# Fitting a minibinder to molybdopterin adenylyltransferase

A surface that mixes hydrophobic side chains, charges and exposed backbone poses a problem of chemical matching. Covering nonpolar groups is generally favorable, but a polar group stripped of water needs a new partner. This site on molybdopterin adenylyltransferase presents such a mixture to an 86-residue minibinder.

Target sequence: MCDIMSDATSNTQTNAPTPTDSHRRHAQQGYTIEVATISTSRYQEHGSVQAPEDADDVSGAIIVDALRESGHTIRYTLLPDDLDMIQHWFAKAMDGDAIVTTGGTGLSPGDITIEAIRPLLGKEMPGFGEIFRLKSIDEIGYAAMLTRAIAGVARGRAVFCMPGSPNAVRLGIKIIAPEIGHVIEHARGRV

Starting binder sequence: MKNLSNKELREKLKKISDEDLKKELKGLSKSDFTQFLLWLKVDNPDGSVKNYKKKGKDIDYSKIIKNVLEVAEEVGLKDVVEKVLN

Structure prediction before any mutation:
């Protein structure tokens, strides 16, 4: 009698997906993403607009274009640095799946985006700001300590707030675009 | 309430009893309670339940506000209600 089965203990255990792979597969759906640019000067000049091109909004266009390339539907809003207007927009934006803002995150008294949105988060995701500042060091050195960027979840929606310069949004969208679907699915308990 | 769309939240509130509404509100964190108040303000844009006109009679806002005020007093959030809804 041949003991050919003696080789059955070989390590053929190989192909279980990692937890990261499982999460990413669930996040490949198209979502509706609410994008807002927060800029008092741009709002005073252009009023309410429906597209970043209508306000000469380079940073807004970068965000909108990148998220559309990822297969998402985008709704764009231009807002001033006004607490009531930001919070009213935020409540309406809960009709979408995620929120991405640019602008109003600096340290001047008129920079209020974070003060308007942070209290509305059910859970904050501090790793976004940490990664944003870490990557910013490569471009601006220790000036990165001045950079404010936050993320979290609210009512099952992903929320990201970042600075308004074109370089800041290019960095932010590299972080956000690959992961926004995973954050939404976690916020909804689907993973 | 946490994962509902604005449309789904409106549909829930059309038919919710006072007791179920209070139970739901008491289960909310301060941030979720604040977001509910902001939604209520957006859904009723004049911000008042007295002598206002609305399209259709989808939600009894005076009932909702009464329950909000009762819960807010019980859980210590009356100042939040006044800041958001006033």
């Amino acid at each position: 009698m041949c003991d050919i089965m003696s080789d059955a203990t070989s390590n053929t255990q190989t192909n279980a997906p990692t937890p990261t792979d499982s999460h990413r597969r669930h996040a490949q759906q198209g979502y509706t993403i609410e994008v807002a640019t927060i800029s008092t000067s741009r709002y005073q000049e252009h009023g309410s607009v429906q597209a970043p091109e209508d306000a000469d909004d380079v940073s807004g266009a970068i965000i909108v274009d990148a998220l559309r390339e990822s297969g998402h539907t985008i709704r764009y809003t231009l807002l001033p640095d006004d607490l009531d207007m930001i919070q009213h927009w935020f409540a309406k934006a809960m009709d979408g799946d995620a929120i991405v803002t640019t602008g109003g995150t600096g340290l001047s008294p008129g920079d209020i985006t974070i003060e308007a949105i942070r209290p509305l988060l059910g859970k904050e995701m501090p790793g976004f700001g940490e990664i944003f500042r870490l990557k910013s060091i490569d471009e601006i050195g220790y000036a990165a300590m001045l950079t404010r960027a936050i993320a979290g979840v609210a009512r099952g929606r992903a929320v990201f707030c970042m600075p308004g310069s074109p370089n800041a949004v290019r960095l932010g969208i590299k972080i956000i675009a690959p992961e926004i679907g995973h954050v939404i699915e976690h916020a909804r308990g689907r993973v | 309430m946490k994962n509902l769309s604005n449309k789904e939240l409106r549909e829930k509130l059309k038919k919710i009893s006072d007791e179920d509404l209070k139970k739901e509100l008491k289960g909310l964190s301060k941030s979720d309670f604040t977001q509910f108040l902001l939604w209520l303000k957006v859904d009723n844009p004049d911000g008042s339940v007295k002598n206002y006109k609305k399209k259709g009679k989808d939600i009894d806002y005076s009932k909702i506000i009464k329950n909000v005020l009762e819960v807010a007093e019980e859980v210590g959030l009356k100042d939040v209600v006044e800041k958001v809804l006033n």

Every structure described here, and every gain, loss or lack of change in affinity, is a computed estimate rather than a measurement. Each variant is made from and compared with the parent sequence, the best design up to that point.

## The helix 1 region and the face of helix 3

The first edit is N6V. The binder's Asn6, in helix 1, lies against the target's Asp95 and hydrogen bonds to Asp95, Arg155 and the backbone of Ala91. The edit is expected to reduce affinity greatly, and the variant has no reliably modelled position on the target. Valine's side chain cannot form hydrogen bonds, which probably leaves these polar groups without a partner.

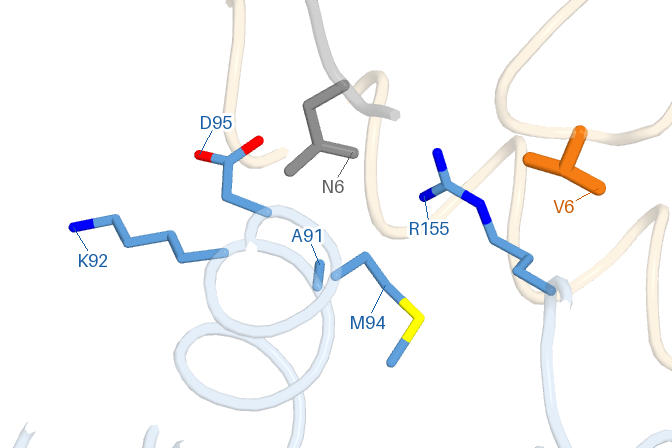
N6V overlaid on the parent's pose near Ala91, Asp95 and Arg155, with the old side chain gray, the new one orange and target residues blue. Here and below, any dashes link polar atoms that lie close in one sampled model; the text counts only contacts that most of the models share.

L4D changes a binder loop residue whose backbone hydrogen bonds to the target's Arg155. Predicted affinity falls steeply, and the bound arrangement becomes uncertain. Aspartate offers the same backbone groups, so the contact does not explain the loss; its charge or shape may disturb the loop.

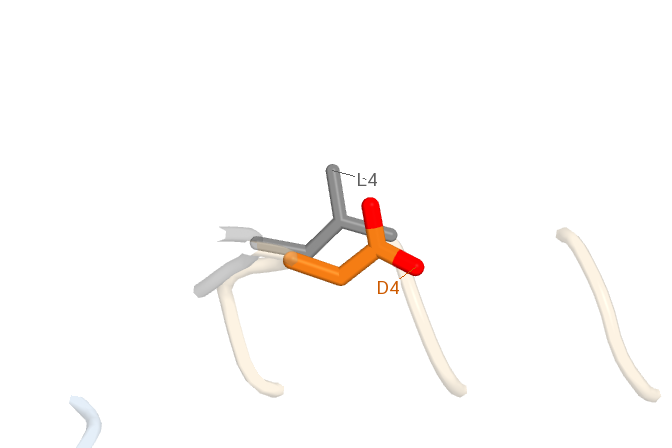
L4D, with no target residue near enough to be drawn.

In helix 1, L9K replaces a leucine that only grazes the target's Arg155. A large reduction in affinity is expected. No dependable complex emerges, but leucine may help hold the binder's own helices together, a role that suits a charged residue poorly.

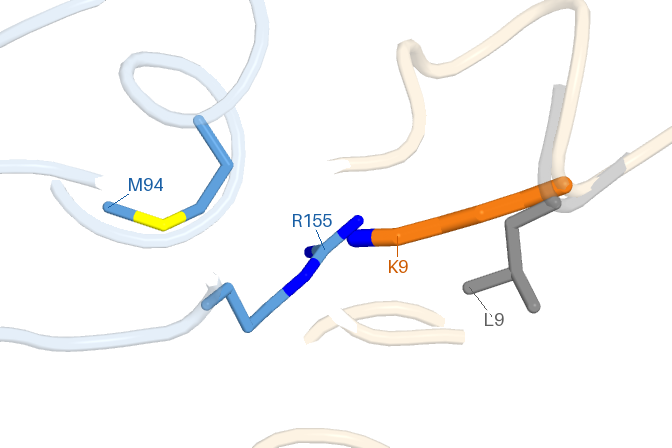
L9K overlaid on the parent's pose, beside target residues Met94 and Arg155.

S5M+S31D alters both the loop and helix 3. Binder Ser5 brushes the target's Arg155 and Arg157, while Ser31 hydrogen bonds to the target backbone at Leu121. Together the edits are expected to reduce affinity sharply. The new contacts cannot be established, and either edit could be responsible.

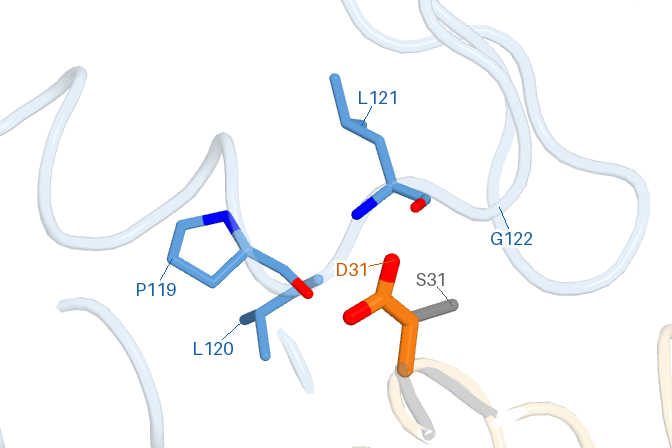
S31D overlaid on the parent's pose, beside target residues Pro119 to Gly122.

L9D+K41I changes Leu9, at the fringe of the target's Arg155, and Lys41, which rests against the target's His88 from helix 3. Computed affinity is far lower, with no clear binding mode. An acid might destabilize helix 1, or isoleucine might fit poorly at His88, but this variant cannot separate the two.

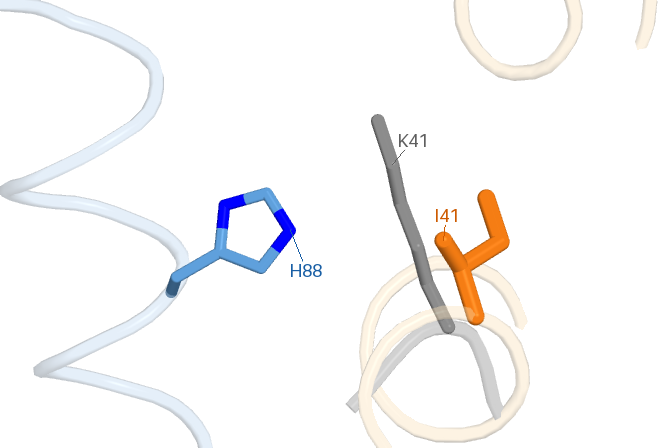
K41I overlaid on the parent's pose, next to target His88.

S31F puts an aromatic ring in place of the serine that bonds to the backbone of target Leu121. This is expected to reduce affinity greatly, and the binder cannot be placed with confidence. A small side chain probably suits such a close approach to the target's main chain.

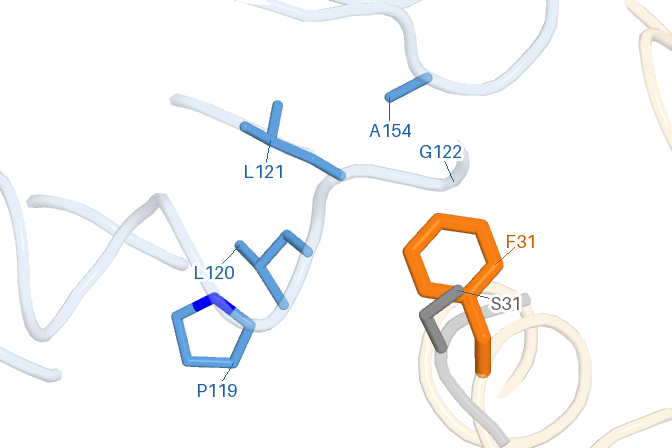
S31F with target residues Leu120, Leu121, Gly122 and Ala154.

N6K+V42P replaces Asn6, with its bonds to the target's Ala91, Asp95 and Arg155, and Val42, which sits against the target's His88, Ala91 and Lys92. The prediction is a severe loss of affinity, without a trustworthy complex. Lysine cannot reproduce an amide's bonding pattern, and proline may distort helix 3, so both edits are plausible causes.

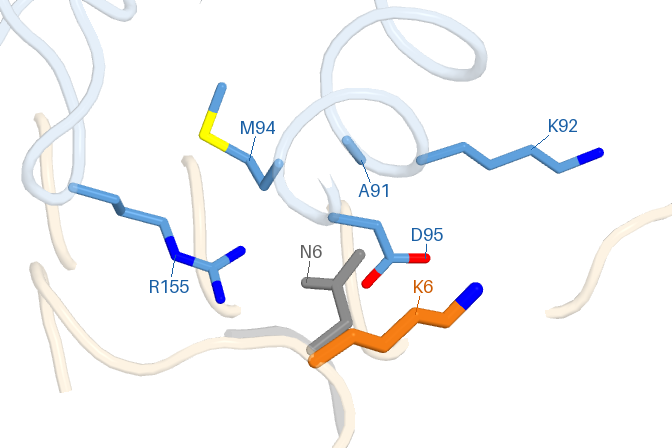
N6K overlaid on the parent's pose, among target residues Ala91, Asp95 and Arg155.

L38W+W39D edits neighbors in helix 3. Leu38 contacts the target's Gln87 and Leu120, whereas Trp39 just reaches its Ala91 and Arg155. Affinity is expected to drop greatly, and the docking is unresolved. Crowding at position 38 or a poorly solvated charge at position 39 could account for it.

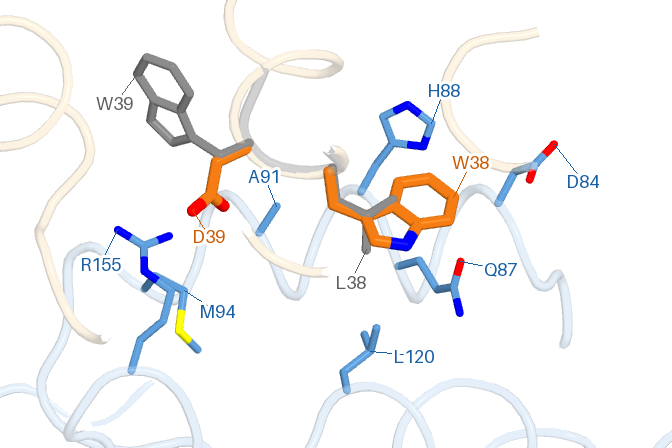
L38W+W39D overlaid on the parent's pose, with target residues including Gln87, Ala91, Leu120 and Arg155.

K41L changes only the lysine that leans on the target's His88. It is expected to reduce affinity by a wide margin. With no reliable geometry, the reason is tentative: a branched, wholly nonpolar side chain may suit this position less well than a flexible one with a polar tip.

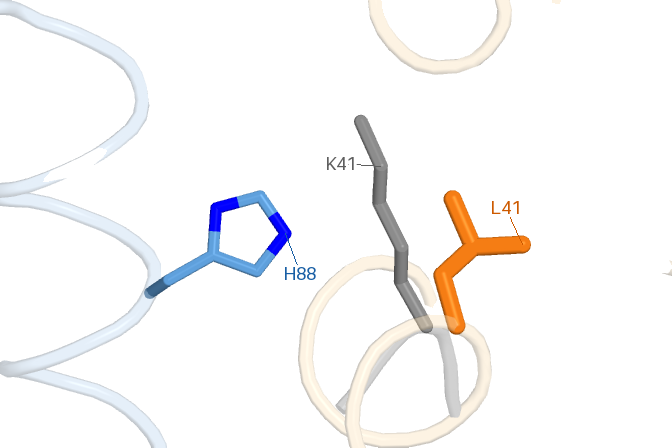
K41L overlaid on the parent's pose, next to target His88.

S5Q lengthens the loop serine that skims the target's Arg155 and Arg157. Much weaker binding is predicted, and the variant finds no definite placement. Such light contacts do not explain the result, although serine just before a helix often stabilizes its first turn, which glutamine does less well.

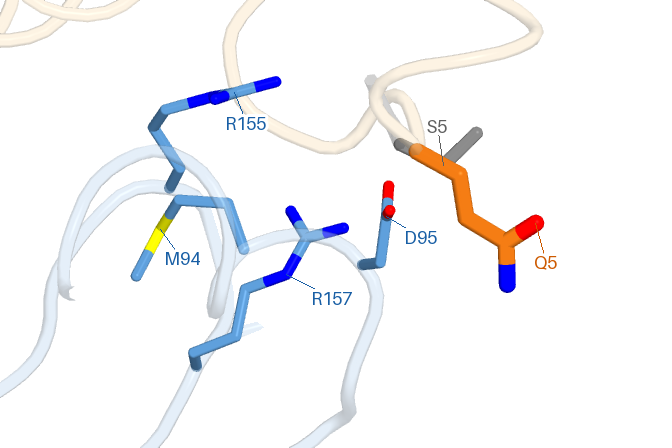
S5Q with target residues Met94, Asp95, Arg155 and Arg157.

In L9Y+V42D, the binder gives up the leucine near target Arg155 and the valine against target His88, Ala91 and Lys92. The pair is expected to reduce affinity strongly, leaving the new contacts unknown. Aspartate is costly to bury and tyrosine needs more room than leucine, but neither effect is isolated.

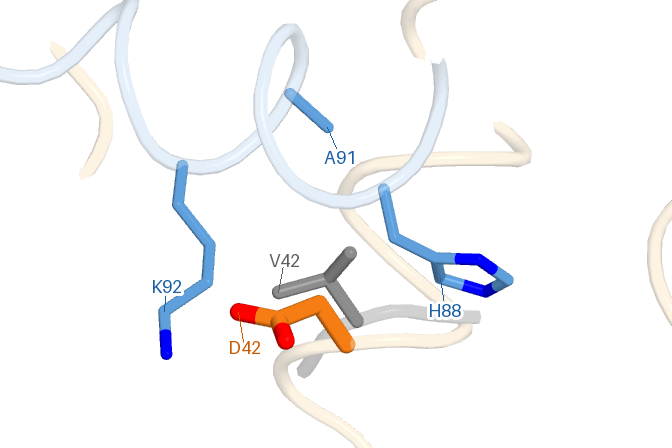
V42D with target residues His88, Ala91 and Lys92.

L38F exchanges the leucine touching the target's Gln87 and Leu120 for another hydrophobic residue. Affinity is expected to fall, though less drastically than in the preceding variants, and the starting design remains the parent sequence. The bound structure is again uncertain. Shape probably matters here, with a flat ring fitting less well than leucine.

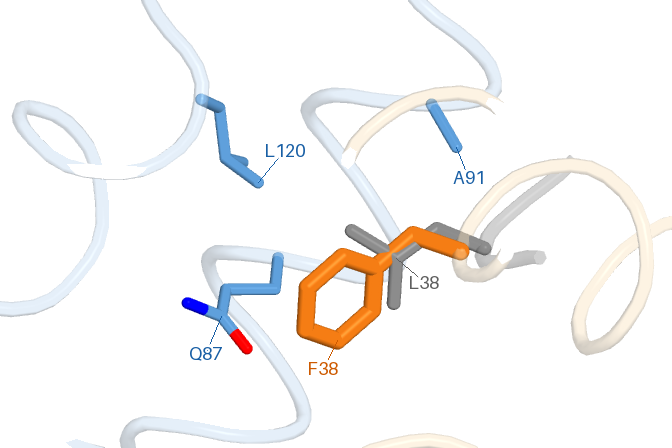
L38F with target residues Gln87, Ala91 and Leu120.

N6H substitutes a polar ring for the amide that bonds to the target's Ala91, Asp95 and Arg155. A large loss of affinity is predicted, and no convincing complex forms in the model. Valine and histidine both fare badly as single edits, suggesting that this position depends on asparagine's size and bonding geometry as well as its polarity.

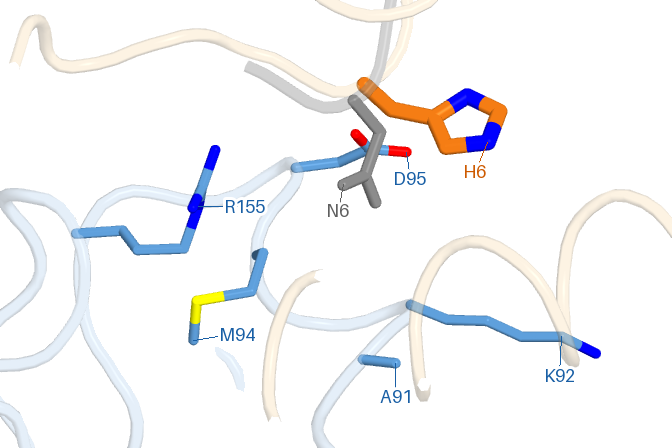
N6H with target residues Ala91, Lys92, Met94, Asp95 and Arg155.

## The middle of helix 3, opposite the target's Ala91

W39F shrinks the aromatic residue that makes glancing contact with the target's Ala91 and Arg155. The edit is expected to enhance affinity, and it enters the parent sequence. Phe39 touches the same residues just as lightly, while binder Asn6 loses a hydrogen bond to target Asp95. These contacts do not explain the gain; the smaller ring may simply settle better within the binder.

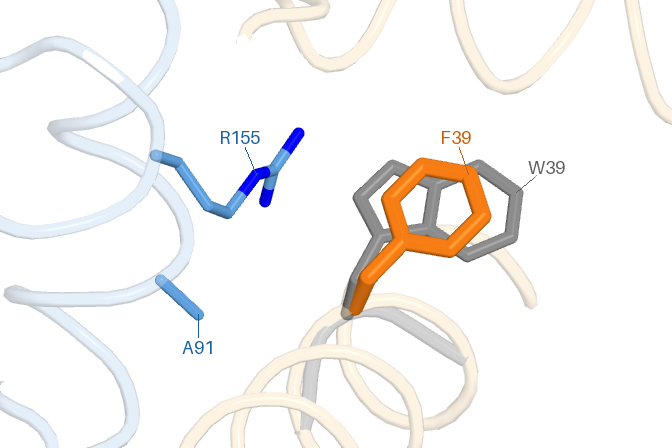
W39F with target residues Ala91 and Arg155.

Q35L+N51G is made on this new parent sequence. Binder Gln35 lies against the target's Phe90 and Arg155 and hydrogen bonds to its backbone at Leu120, while Asn51 has no lasting target contact. The pair is expected to enhance affinity greatly, and both edits are carried forward.

Leu35 gives up the hydrogen bond but nestles among the target's Phe90, Ala91, Met94 and Arg155. Elsewhere, binder Asn6 gains a bond to the backbone of target Lys92, and Lys41 regains contact with target His88. Better burial of a largely nonpolar patch is a likely explanation, although Gly51 could contribute through the binder's fold, and neither edit is tested alone.

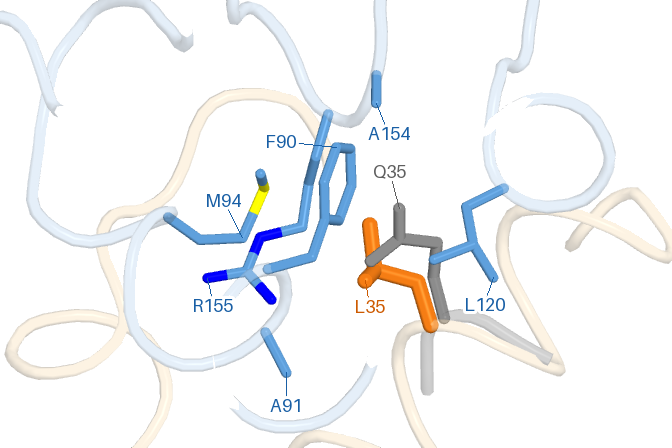
Q35L with target residues Phe90, Ala91, Met94, Leu120, Ala154 and Arg155.

## The N-terminal loop and the outer contacts of helix 3

S5Q+S31W replaces two binder serines. Ser5 now lightly touches the target's Met94, Asp95, Arg155 and Arg157, and Ser31 meets target Leu120 while bonding to the Leu121 backbone. The variant is expected to reduce affinity greatly and is set aside.

Gln5 keeps the same faint contacts, and Trp31 retains those of serine while adding target Gly122. Binder Leu35 also reaches target Leu120 and Ala154, and a backbone bond to target Arg157 shifts from binder Asn3 to Lys2. However, the bonds from binder Asn6 to target Lys92 and from binder Lys7 to target Asp95 disappear. Added contact apparently fails to repay a disturbance at the start of helix 1, which either edit might cause.

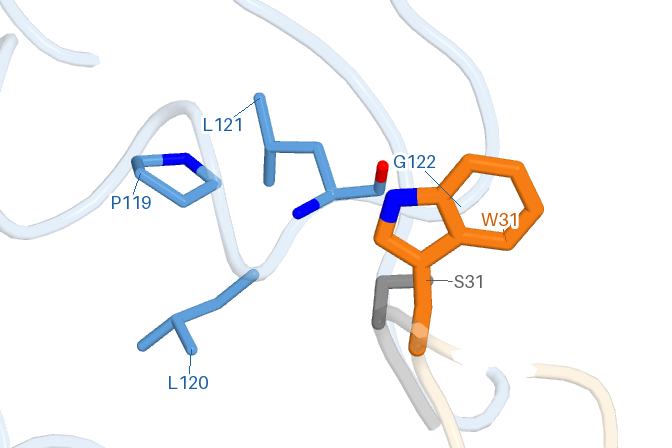
S31W with target residues Pro119, Leu120, Leu121 and Gly122.

L4Y alters the loop leucine whose backbone now bonds to the target's Arg155 and Arg157. Predicted affinity is essentially unchanged, so the parent sequence keeps leucine. Tyr4 preserves these backbone bonds, although binder Asn6 loses its bond to target Lys92. Set beside L4D in the starting design, this suggests that the loop accepts a large uncharged side chain more readily than a short acid.

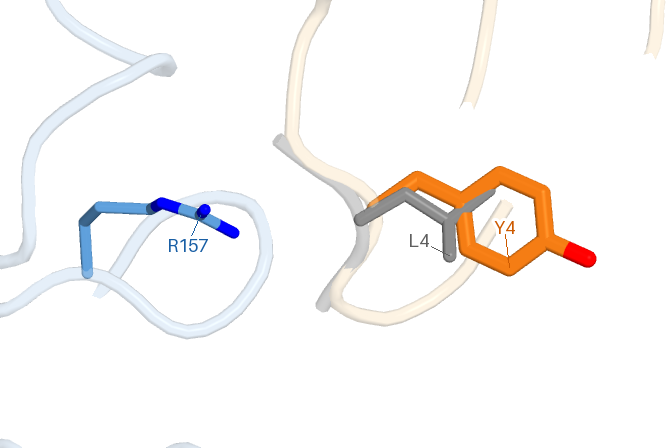
L4Y beside target Arg157.

K41E reverses the charge of the binder residue lying against target His88. The edit is expected to leave affinity about the same and is not retained. Glu41 rests on His88 much as lysine does, so a positive charge seems unnecessary. The contrast with K41L points to a preference for a long polar side chain, though the two edits are made in different parent sequences.

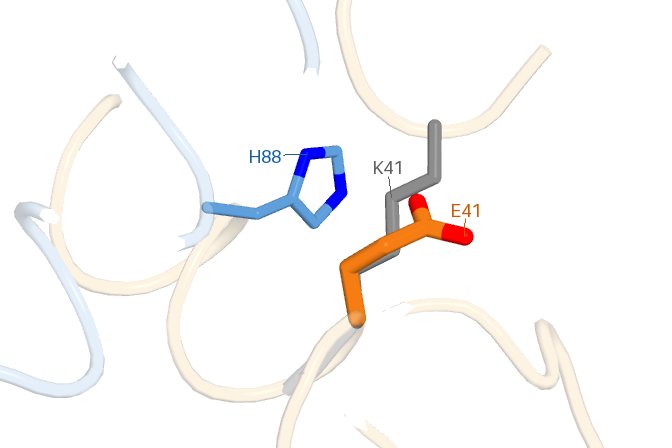
K41E beside target His88.

## The interface as a whole

The best design is W39F+Q35L+N51G, which is expected to have far higher affinity than the starting binder and has a confidently modelled interface.

Final binder sequence: MKNLSNKELREKLKKISDEDLKKELKGLSKSDFTLFLLFLKVDNPDGSVKGYKKKGKDIDYSKIIKNVLEVAEEVGLKDVVEKVLN

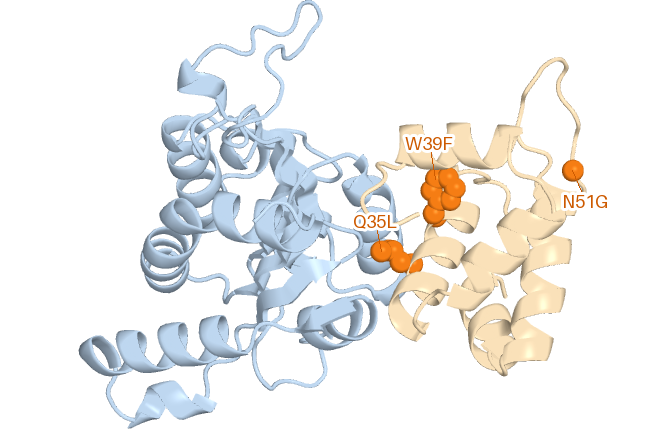
The final complex, with the target pale blue, the binder pale orange and the side chains that differ from the start as orange spheres.

The predictions favor a binder that joins a polar anchor to a closely fitted hydrophobic face. In the anchor, the backbones of binder Asn3 and Leu4 engage the target's Arg157, with Leu4 also bonding to Arg155 and Asn3 also meeting Arg188. Binder Asn6 bonds to target Arg155 and the backbone of Ala91 and Lys92, while the main chain of Asn6 and Lys7 holds target Asp95. Asparagine is favored at position 6, serine at 5, leucine at 9, and leucine or tyrosine at 4.

Along helix 3, the favored arrangement places Leu35 against the target's Phe90, Ala91 and Met94, Thr34 and Leu38 against its Leu120, and Val42 against its His88 and Lys92. Position 31 does best with a small serine beside the backbone of target Leu121, position 39 with phenylalanine rather than tryptophan, and position 41 with a long polar side chain of either charge. The predictions argue against replacing Asn6, putting aromatic bulk at 31 or 38, or introducing aspartate at 4, a longer side chain at 5, a charge at 9 or a branched hydrophobic residue at 41.